Client: The target is the alkaline proteinase inhibitor/outer membrane lipoprotein Omp19 domain-containing protein from Hyphomicrobiales.

Target sequence: MVGSIMAGWAAAGSAAAQSTPPAAAEKLPEKMSGDAIKAAWFDGRPFTALSPDGTGFVMTFTPDGKSSRKPTEKKKGLTSATGFWRAIAEGYCSRWSGQNREKCFNVRPGPDKDTVVVRFGQQMMATWKR

Starting antibody Fv: VH: QVQLQQSGAELVRPGTSVKMSCKAAGYTFTLYDMGWIKQRPGHGLEWIGDINPKKGTTNYNEKFKVKATLTADTSSVTAYMQLSSLTSEDSAIYYCTRAFLNIFSYWGQGTLVTVSA VL: DIVMTQSPSSLAMSVGQKVTLSCKSSQSLLDENLGIYPVAWYQQKPGQSPKMLVYFAYQRHSGVPDRFIGSGSGTDFTLTISSVQAEDLADYFCQQGVKNTATFGAGTKLELK

Backbone model:
């Protein structure tokens, strides 16, 4: 447990994570800029997104700001969706059909070649593979 | 392609020191920590520590904190490990690895160290 | 400190058989801040360096065949080889990466009949 909760404070506003682990964040590769994310991933070619629990989607983010996803395993209660995205200085934001508000994510180079990890705050939400 | 090229085998005497190298290629050296792993014949794998090449900060397994010294040189794109006060227990293959949260994605070919009287 | 216990220590199988390798930790491997299991599986063929097969408990490393399947949660993790091939003769190691540490299991030697 690290005595500082500054990283959780900065990322989450007024809601600070208890016993925040700056050491874990310190060991990750630096965030990618929005421009780098667009250039590498948001070119319309499909990629696979795998959540921490193993749930997968094939995703497409097109340069016109539109997105789509389709489950890698149909008939498991998962549905396709469409949505919108925009880049920000150090990340991107997106909103899928059925969501009320967009969410913004940081993206960092991943453990495998041609992968990135996508995070909401400190939580890992997906690994993207191409 | 990610490549980690390690220095050649070492035959050394007890009580001396040895310094081995790991030259990285195919990725941005400063984006990932470099880890070091010991493997003795017939034994498993032991994590020694890792180094952030950009900051120079290190994170050691307590078992190896006195034995090993990790450094990195960003200009030569090379990580180093020095082992001191060598004994027969230090005879092993030593790997450098590219680390992500202490998950070791890519491995060098290993450096064999033999400590012999 | 976290202990990783692998079983079995060795196993002989015929080509095409299903292999299940077990790795149990002395405490939960969930990283609550990241929301992942920093658990990896490695293959080491004779005379070669280790090669990562699976990371984050479930994710296959690039180029690893679909027959290698990581699973588990909490303290119990499994590597399954759904249909063993001749080239799968190797030692297999599990590893945890929680709290800026790393601990490997003692390994499982897979032999083919």
């Amino acid at each position: 447990m690290v005595g500082s909760i500054m990283a959780g404070w900065a990322a989450a506003g007024s809601a600070a994570a208890q016993s925040t682990p700056p050491a874990a964040a310190e060991k990750l590769p630096e965030k990618m800029s929005g421009d780098a994310i667009k250039a590498a991933w948001f070119d319309g070619r499909p990629f696979t997104a795998l959540s921490p629990d193993g749930t997968g989607f094939v995703m497409t983010f097109t340069p016109d700001g539109k997105s789509s996803r389709k489950p890698t395993e149909k008939k498991k209660g998962l549905t396709s969706a469409t949505g919108f995205w925009r880049a920000i200085a150090e990340g991107y934001c997106s909103r899928w059909s059925g969501q009320n508000r967009e969410k913004c994510f940081n993206v960092r180079p991943g453990p495998d070649k041609d992968t990135v990890v996508v995070r909401f705050g400190q939580q890992m939400m997906a690994t993207w593979k191409r | 392609q990610v490549q980690l090229q390690q220095s050649g085998a070492e035959l050394v005497r007890p009580g001396t020191s040895v310094k081995m190298s790991c030259k990285a290629a195919g990725y941005t050296f400063t984006l990932y920590d470099m880890g070091w792993i010991k493997q003795r014949p017939g034994h498993g794998l032991e994590w020694i520590g890792d180094i952030n090449p950009k900051k120079g900060t290190t994170n050691y397994n307590e078992k190896f904190k006195v034995k090993a010294t990790l450094t990195a040189d960003t200009s030569s794109v090379t990580a180093y490990m020095q082992l001191s006060s060598l004994t027969s227990e230090d005879s092993a293959i030593y790997y450098c690895t590219r680390a992500f949260l202490n998950i070791f994605s890519y491995w060098g070919q290993g450096t064999l160290v033999t400590v012999s009287a | 400190d976290i202990v990783m216990t692998q079983s079995p220590s060795s196993l002989a199988m015929s080509v095409g058989q299903k292999v299940t390798l077990s790795c149990k930790s002395s405490q939960s491997l969930l990283d609550e801040n990241l929301g992942i299991y920093p658990v990896a599986w490695y293959q080491q063929k004779p005379g070669q360096s280790p090669k990562m097969l699976v990371y984050f408990a479930y994710q296959r490393h690039s180029g690893v065949p679909d027959r290698f399947i990581g699973s588990g949660s909490g303290t119990d993790f499994t590597l399954t080889i759904s249909s063993v091939q001749a080239e799968d003769l190797a030692d297999y190691f599990c590893q945890q990466g929680v709290k800026n540490t790393a601990t490997f299991g003692a390994g499982t030697k897979l032999e083919l009949k």

Consultant: All structures and binding outcomes here are computed predictions, and none has been measured.

Client: Numbering sequentially along the heavy (H:) and light (L:) chains, will H:Phe100 to Met with L:Asn33 to Met let the binder engage the target more strongly?

Consultant: No, less strongly, by prediction. H:Phe100, in CDR-H3, nestles against target Leu28, Pro29, Gly110, Pro111, Val117 and Met124. Methionine reaches Pro109 but loses Met124. In CDR-L1, L:Met33 rests on target Gln122, which asparagine only grazes. Losing the ring may be the cost, but the edits aren't separated.

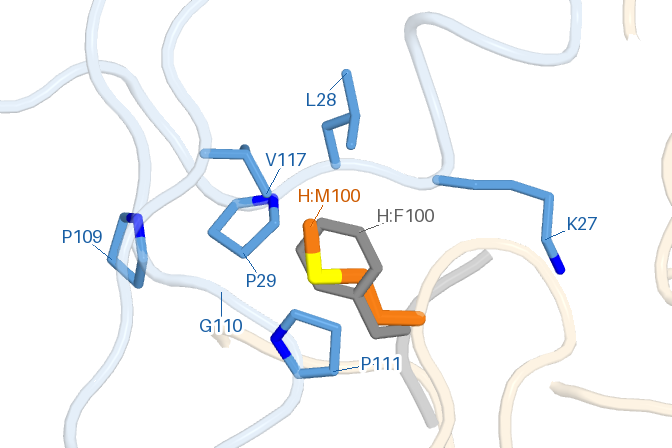
H:Phe100 to Met near target Leu28, Pro29 and Pro111, with the old side chain gray, the new one orange and target residues blue. In every panel, a dashed line is a polar contact in that particular model; only those that persist from model to model count as bonds in the text.

Client: Assume H:Phe100 to Leu and H:Leu101 to Arg are introduced. Is binding predicted to drop?

Consultant: Yes, sharply. The original residues both touch target Leu28, and the variant has no reliable modelled pose, so its contacts are unknown. A smaller side chain and a new charge may suit this greasy patch poorly.

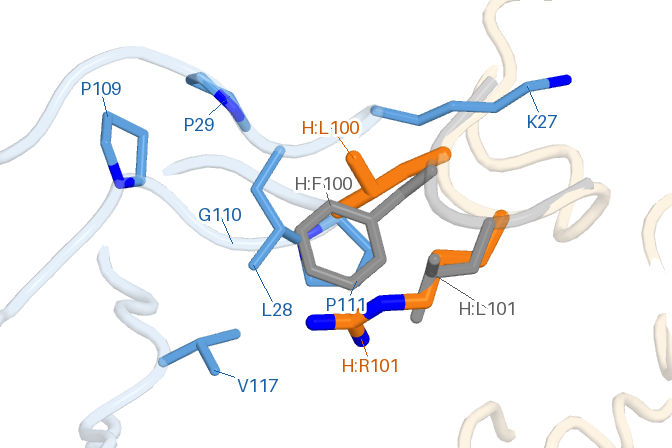
H:Phe100 to Leu and H:Leu101 to Arg, with target Lys27, Leu28 and Pro111.

Client: Evaluate the effect of H:Phe100 to Leu alone.

Consultant: Predicted affinity decreases greatly. Leucine keeps target Leu28, Pro29, Gly110 and Pro111 but falls short of Val117 and Met124. Being hydrophobic is apparently not enough without the ring's reach.

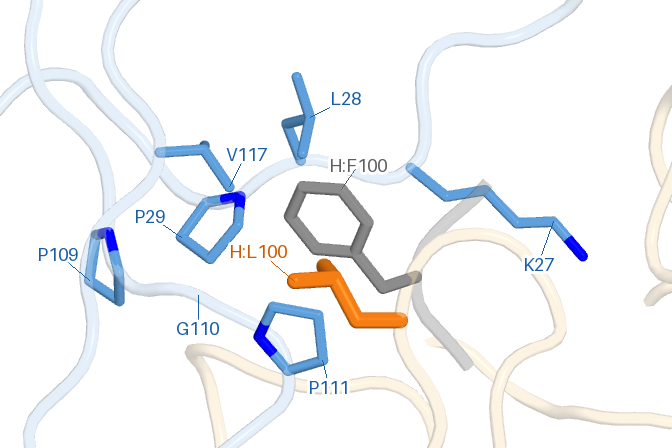
H:Phe100 to Leu, with target Pro29, Pro111 and Val117.

Client: Does H:Lys55 to Asp with L:Asn100 to Asp do anything to binding?

Consultant: Yes, it weakens predicted binding a great deal. H:55 has no lasting target contact either way, while L:Asp100 turns packing against target Lys27 into a salt bridge. The contacts don't explain the loss. Lys27 already pairs with H:Asp33 and H:Asp50, so another acid might crowd like charges together.

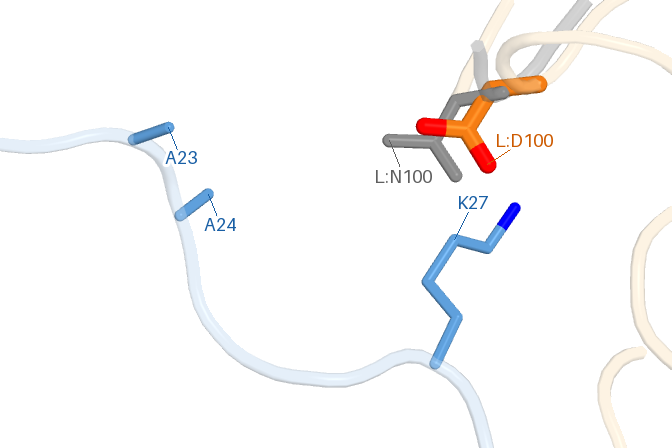
L:Asn100 to Asp, with target Ala24 and Lys27.

Client: I'd welcome your opinion on whether H:Tyr32 to His pushes affinity up or down.

Consultant: Far down, in the prediction. This CDR-H1 tyrosine lies against target Pro29 and Gly110 and hydrogen-bonds to the Gly110 backbone. Histidine only brushes them, probably because it is too short. New packing of H:Ser105 on target Pro111 doesn't compensate.

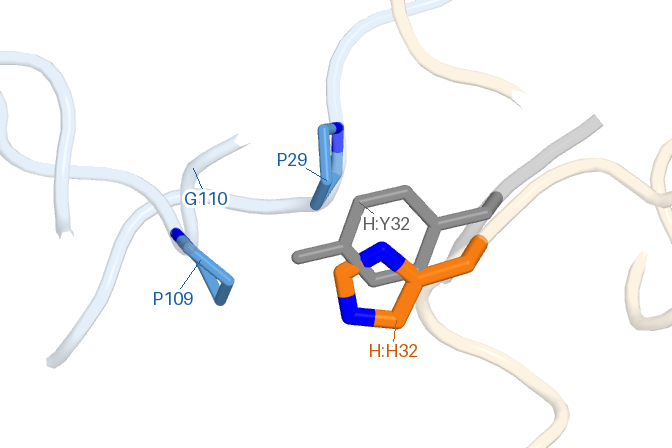
H:Tyr32 to His, with target Pro29, Pro109 and Gly110.

Client: Will L:Asn33 to Arg with L:Leu34 to Tyr let the binder engage more strongly?

Consultant: Yes, more strongly as modelled, and this becomes the current lead. Where asparagine hardly meets the target, L:Arg33 hydrogen-bonds to the Ala24 backbone, lies along Glu26 and Gln122, and bonds to Gln123 through its own backbone. L:Tyr34 keeps leucine's backbone bond with target Met124 and adds packing on Glu26, Arg119 and Met124. The larger side chains seem to reach unused surface, though their shares are unclear.

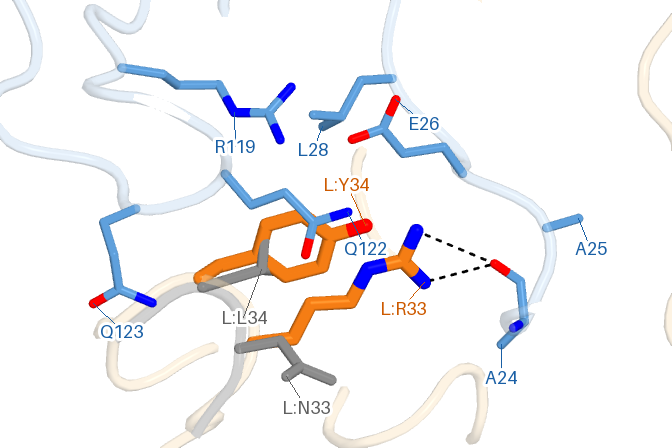
L:Asn33 to Arg and L:Leu34 to Tyr, with target Ala24, Glu26, Arg119 and Gln122.

Client: Assume H:Phe100 to Ile is introduced into the current lead. Is binding predicted to drop?

Consultant: Yes, steeply. Like leucine, isoleucine misses target Val117 and Met124, and L:Arg33 also slips off Glu26. Extra packing by H:Ser105 and L:Tyr58 doesn't offset this. Neither branched side chain appears to fill the ring's space.

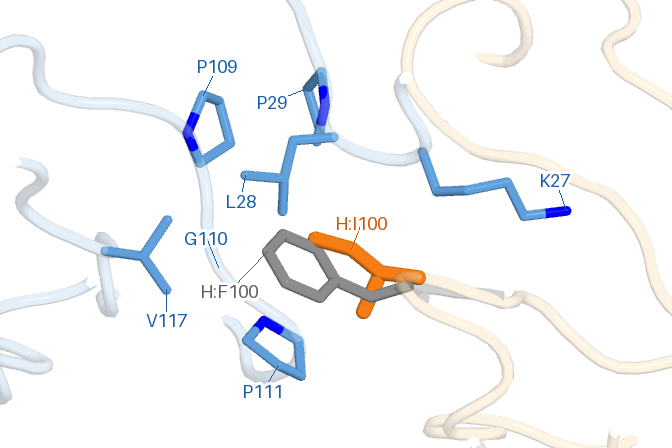
H:Phe100 to Ile, with target Leu28, Pro111 and Val117.

Client: Evaluate the effect of H:Leu101 to Tyr with L:Tyr55 to Leu.

Consultant: Predicted affinity decreases markedly. H:Leu101 touches target Lys27, Leu28 and Met124, whereas tyrosine keeps only Leu28. At framework position L:55, leucine retains target Pro111 but gives up Asp112. L:Glu32 and L:Arg33 lose hydrogen bonds too, suggesting that either edit, or both, disturbs the wider fit.

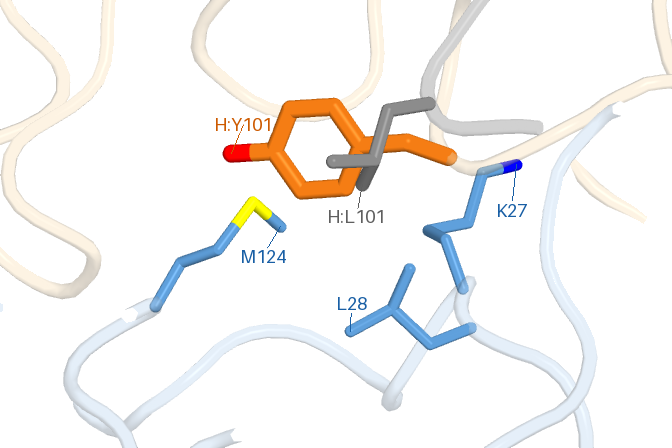
H:Leu101 to Tyr, with target Lys27, Leu28 and Met124.

Client: Does H:Asn102 to Leu with H:Tyr106 to Met do anything to binding?

Consultant: Yes, it's predicted to weaken it. These CDR-H3 residues hydrogen-bond to target Lys27 and the Lys113 backbone, respectively. Their nonpolar replacements can't make those bonds and find no stable contact. L:Arg33 also lets go of target Ala24 and Glu26.

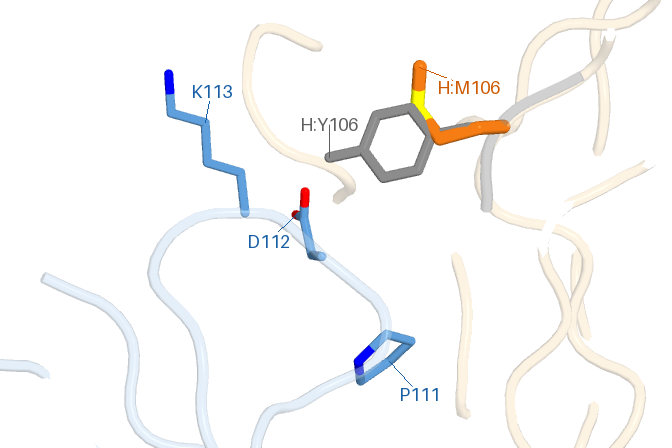
H:Tyr106 to Met, with target Pro111, Asp112 and Lys113.

Client: What's your opinion on whether L:Gln59 to Leu pushes affinity up or down?

Consultant: Up, by prediction, so it joins the current lead. In CDR-L2, glutamine rests on target Leu50, while leucine covers Thr127 as well. A nonpolar side chain plausibly suits these strand residues better. L:Tyr34 also gains packing on target Leu28, and L:Ser62 on Lys113.

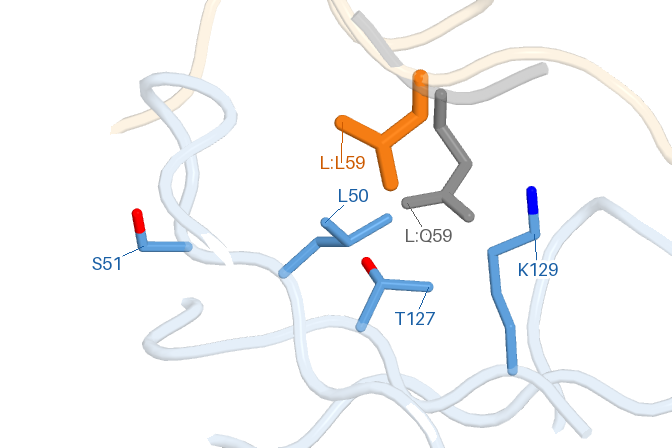
L:Gln59 to Leu, with target Leu50 and Thr127.

Client: Will L:Tyr58 to Arg with L:His61 to Phe let the binder engage more strongly?

Consultant: Yes, more strongly in the model, and both enter the current lead. L:Arg58 lies against target Asp53 as tyrosine does. The opposite charges may help, though no salt bridge appears. L:Phe61 keeps histidine's packing on target Asp112 without its hydrogen bond, but L:Ser62 gains a bond to Asp112, and L:Phe56 reaches Val117. Neither edit can be credited alone.

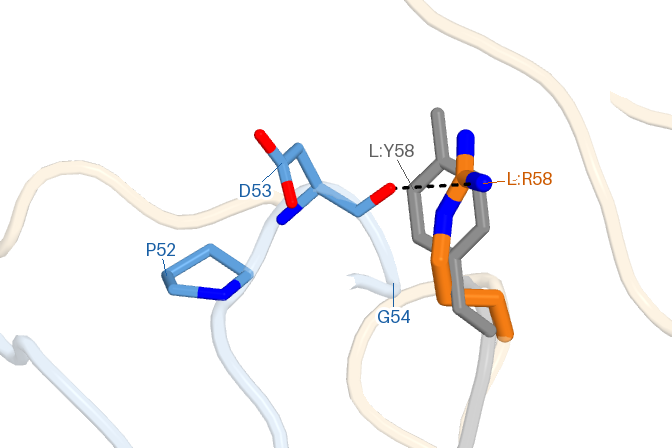
L:Tyr58 to Arg, with target Pro52, Asp53 and Gly54.

Client: Assume L:Glu32 to Gln and L:Tyr34 to Leu are introduced. Is binding predicted to drop?

Consultant: No, it's predicted to stay about level, and the current lead stands. L:32 loses its backbone bond to target Gln123. L:Leu34 gives up packing on Leu28, Arg119 and Met124 but keeps the backbone bond with Met124. The lost contacts don't explain a level result, which hints that the tyrosine ring is dispensable here.

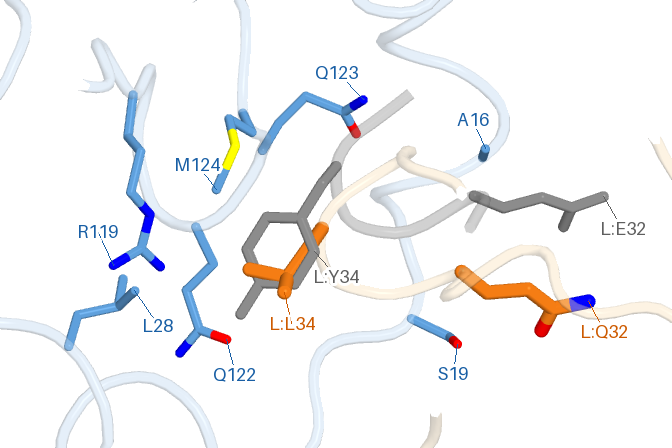
L:Glu32 to Gln and L:Tyr34 to Leu, with target Arg119, Gln123 and Met124.

Client: Evaluate the effect of H:Leu31 to Val with L:Phe61 to Trp.

Consultant: Predicted affinity decreases. H:Val31 adds target Pro109 to its Pro29 contact, and L:Trp61 adds Pro111 to Asp112. However, L:Phe56 loses target Pro111 and Val117, and H:Leu101 loses Met124. Bulky tryptophan may displace useful neighbors, though valine could contribute.

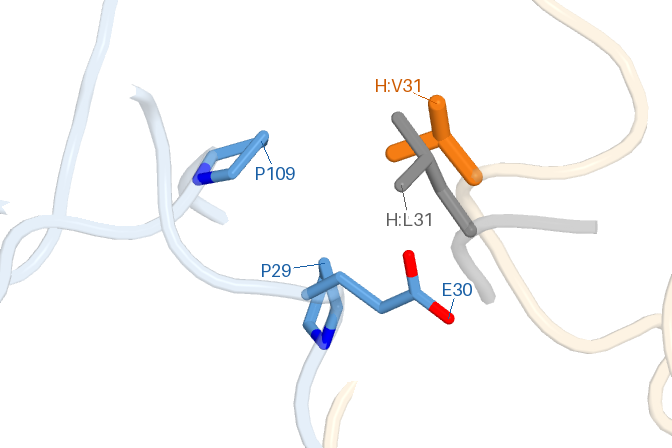
H:Leu31 to Val, with target Pro29, Glu30 and Pro109.

Client: Does H:Arg98 to Met with L:Arg33 to Asn do anything to binding?

Consultant: Yes, it weakens it in the prediction. Methionine can't make H:Arg98's hydrogen bond to the target Pro111 backbone. In the current lead, L:Arg33 forms a salt bridge with target Glu26 and bonds to Ala24, Gln122 and Gln123, whereas asparagine merely skims the glutamines. Either loss could account for the drop.

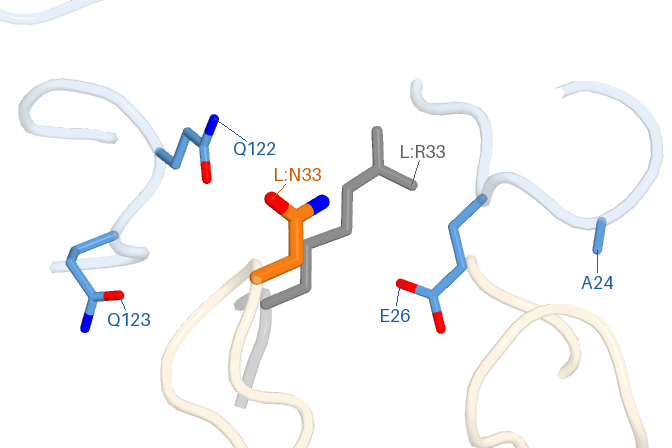
L:Arg33 to Asn, with target Ala24, Glu26, Gln122 and Gln123.

Client: Which design comes out best overall?

Consultant: The current lead, carrying L:Asn33 to Arg, L:Leu34 to Tyr, L:Tyr58 to Arg, L:Gln59 to Leu and L:His61 to Phe. Its interface is confidently modelled, and its predicted binding is far better than the start's.

Final sequence: VH: QVQLQQSGAELVRPGTSVKMSCKAAGYTFTLYDMGWIKQRPGHGLEWIGDINPKKGTTNYNEKFKVKATLTADTSSVTAYMQLSSLTSEDSAIYYCTRAFLNIFSYWGQGTLVTVSA VL: DIVMTQSPSSLAMSVGQKVTLSCKSSQSLLDERYGIYPVAWYQQKPGQSPKMLVYFARLRFSGVPDRFIGSGSGTDFTLTISSVQAEDLADYFCQQGVKNTATFGAGTKLELK

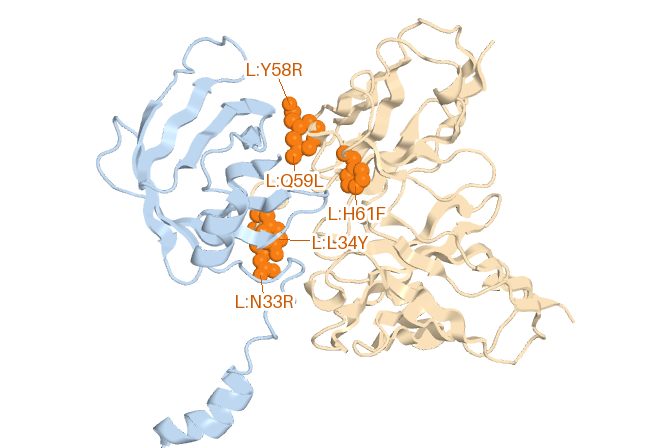
The whole final complex, with the target pale blue, the binder pale orange and side chains that differ from the start as orange spheres.

Client: What does this target want from a binder?

Consultant: The predictions favor aromatic rings at the center: H:Phe100 spanning the target's hydrophobic patch from Leu28 and Pro29 to Val117 and Met124, and H:Tyr32 bonding to Gly110. Single edits support both, as they do nonpolar L:Leu59 over target Leu50 and Thr127.

Paired edits suggest keeping H:Leu101 and L:Tyr55 for packing, and H:Arg98 and H:Asn102 for hydrogen bonds. They also favor long, positive L:Arg33 near target Glu26, and L:Arg58 with L:Phe61 beside Asp53 and Asp112. L:34 appears more tolerant. The salt bridges from H:Asp33 and H:Asp50 to target Lys27, and from H:Lys54 to Glu30, remain in the final model but are untested.

The predictions argue against smaller side chains at H:100 or H:32 and, less certainly, against another acid beside target Lys27, tryptophan at L:61, or nonpolar replacements for CDR-H3's hydrogen-bonding residues.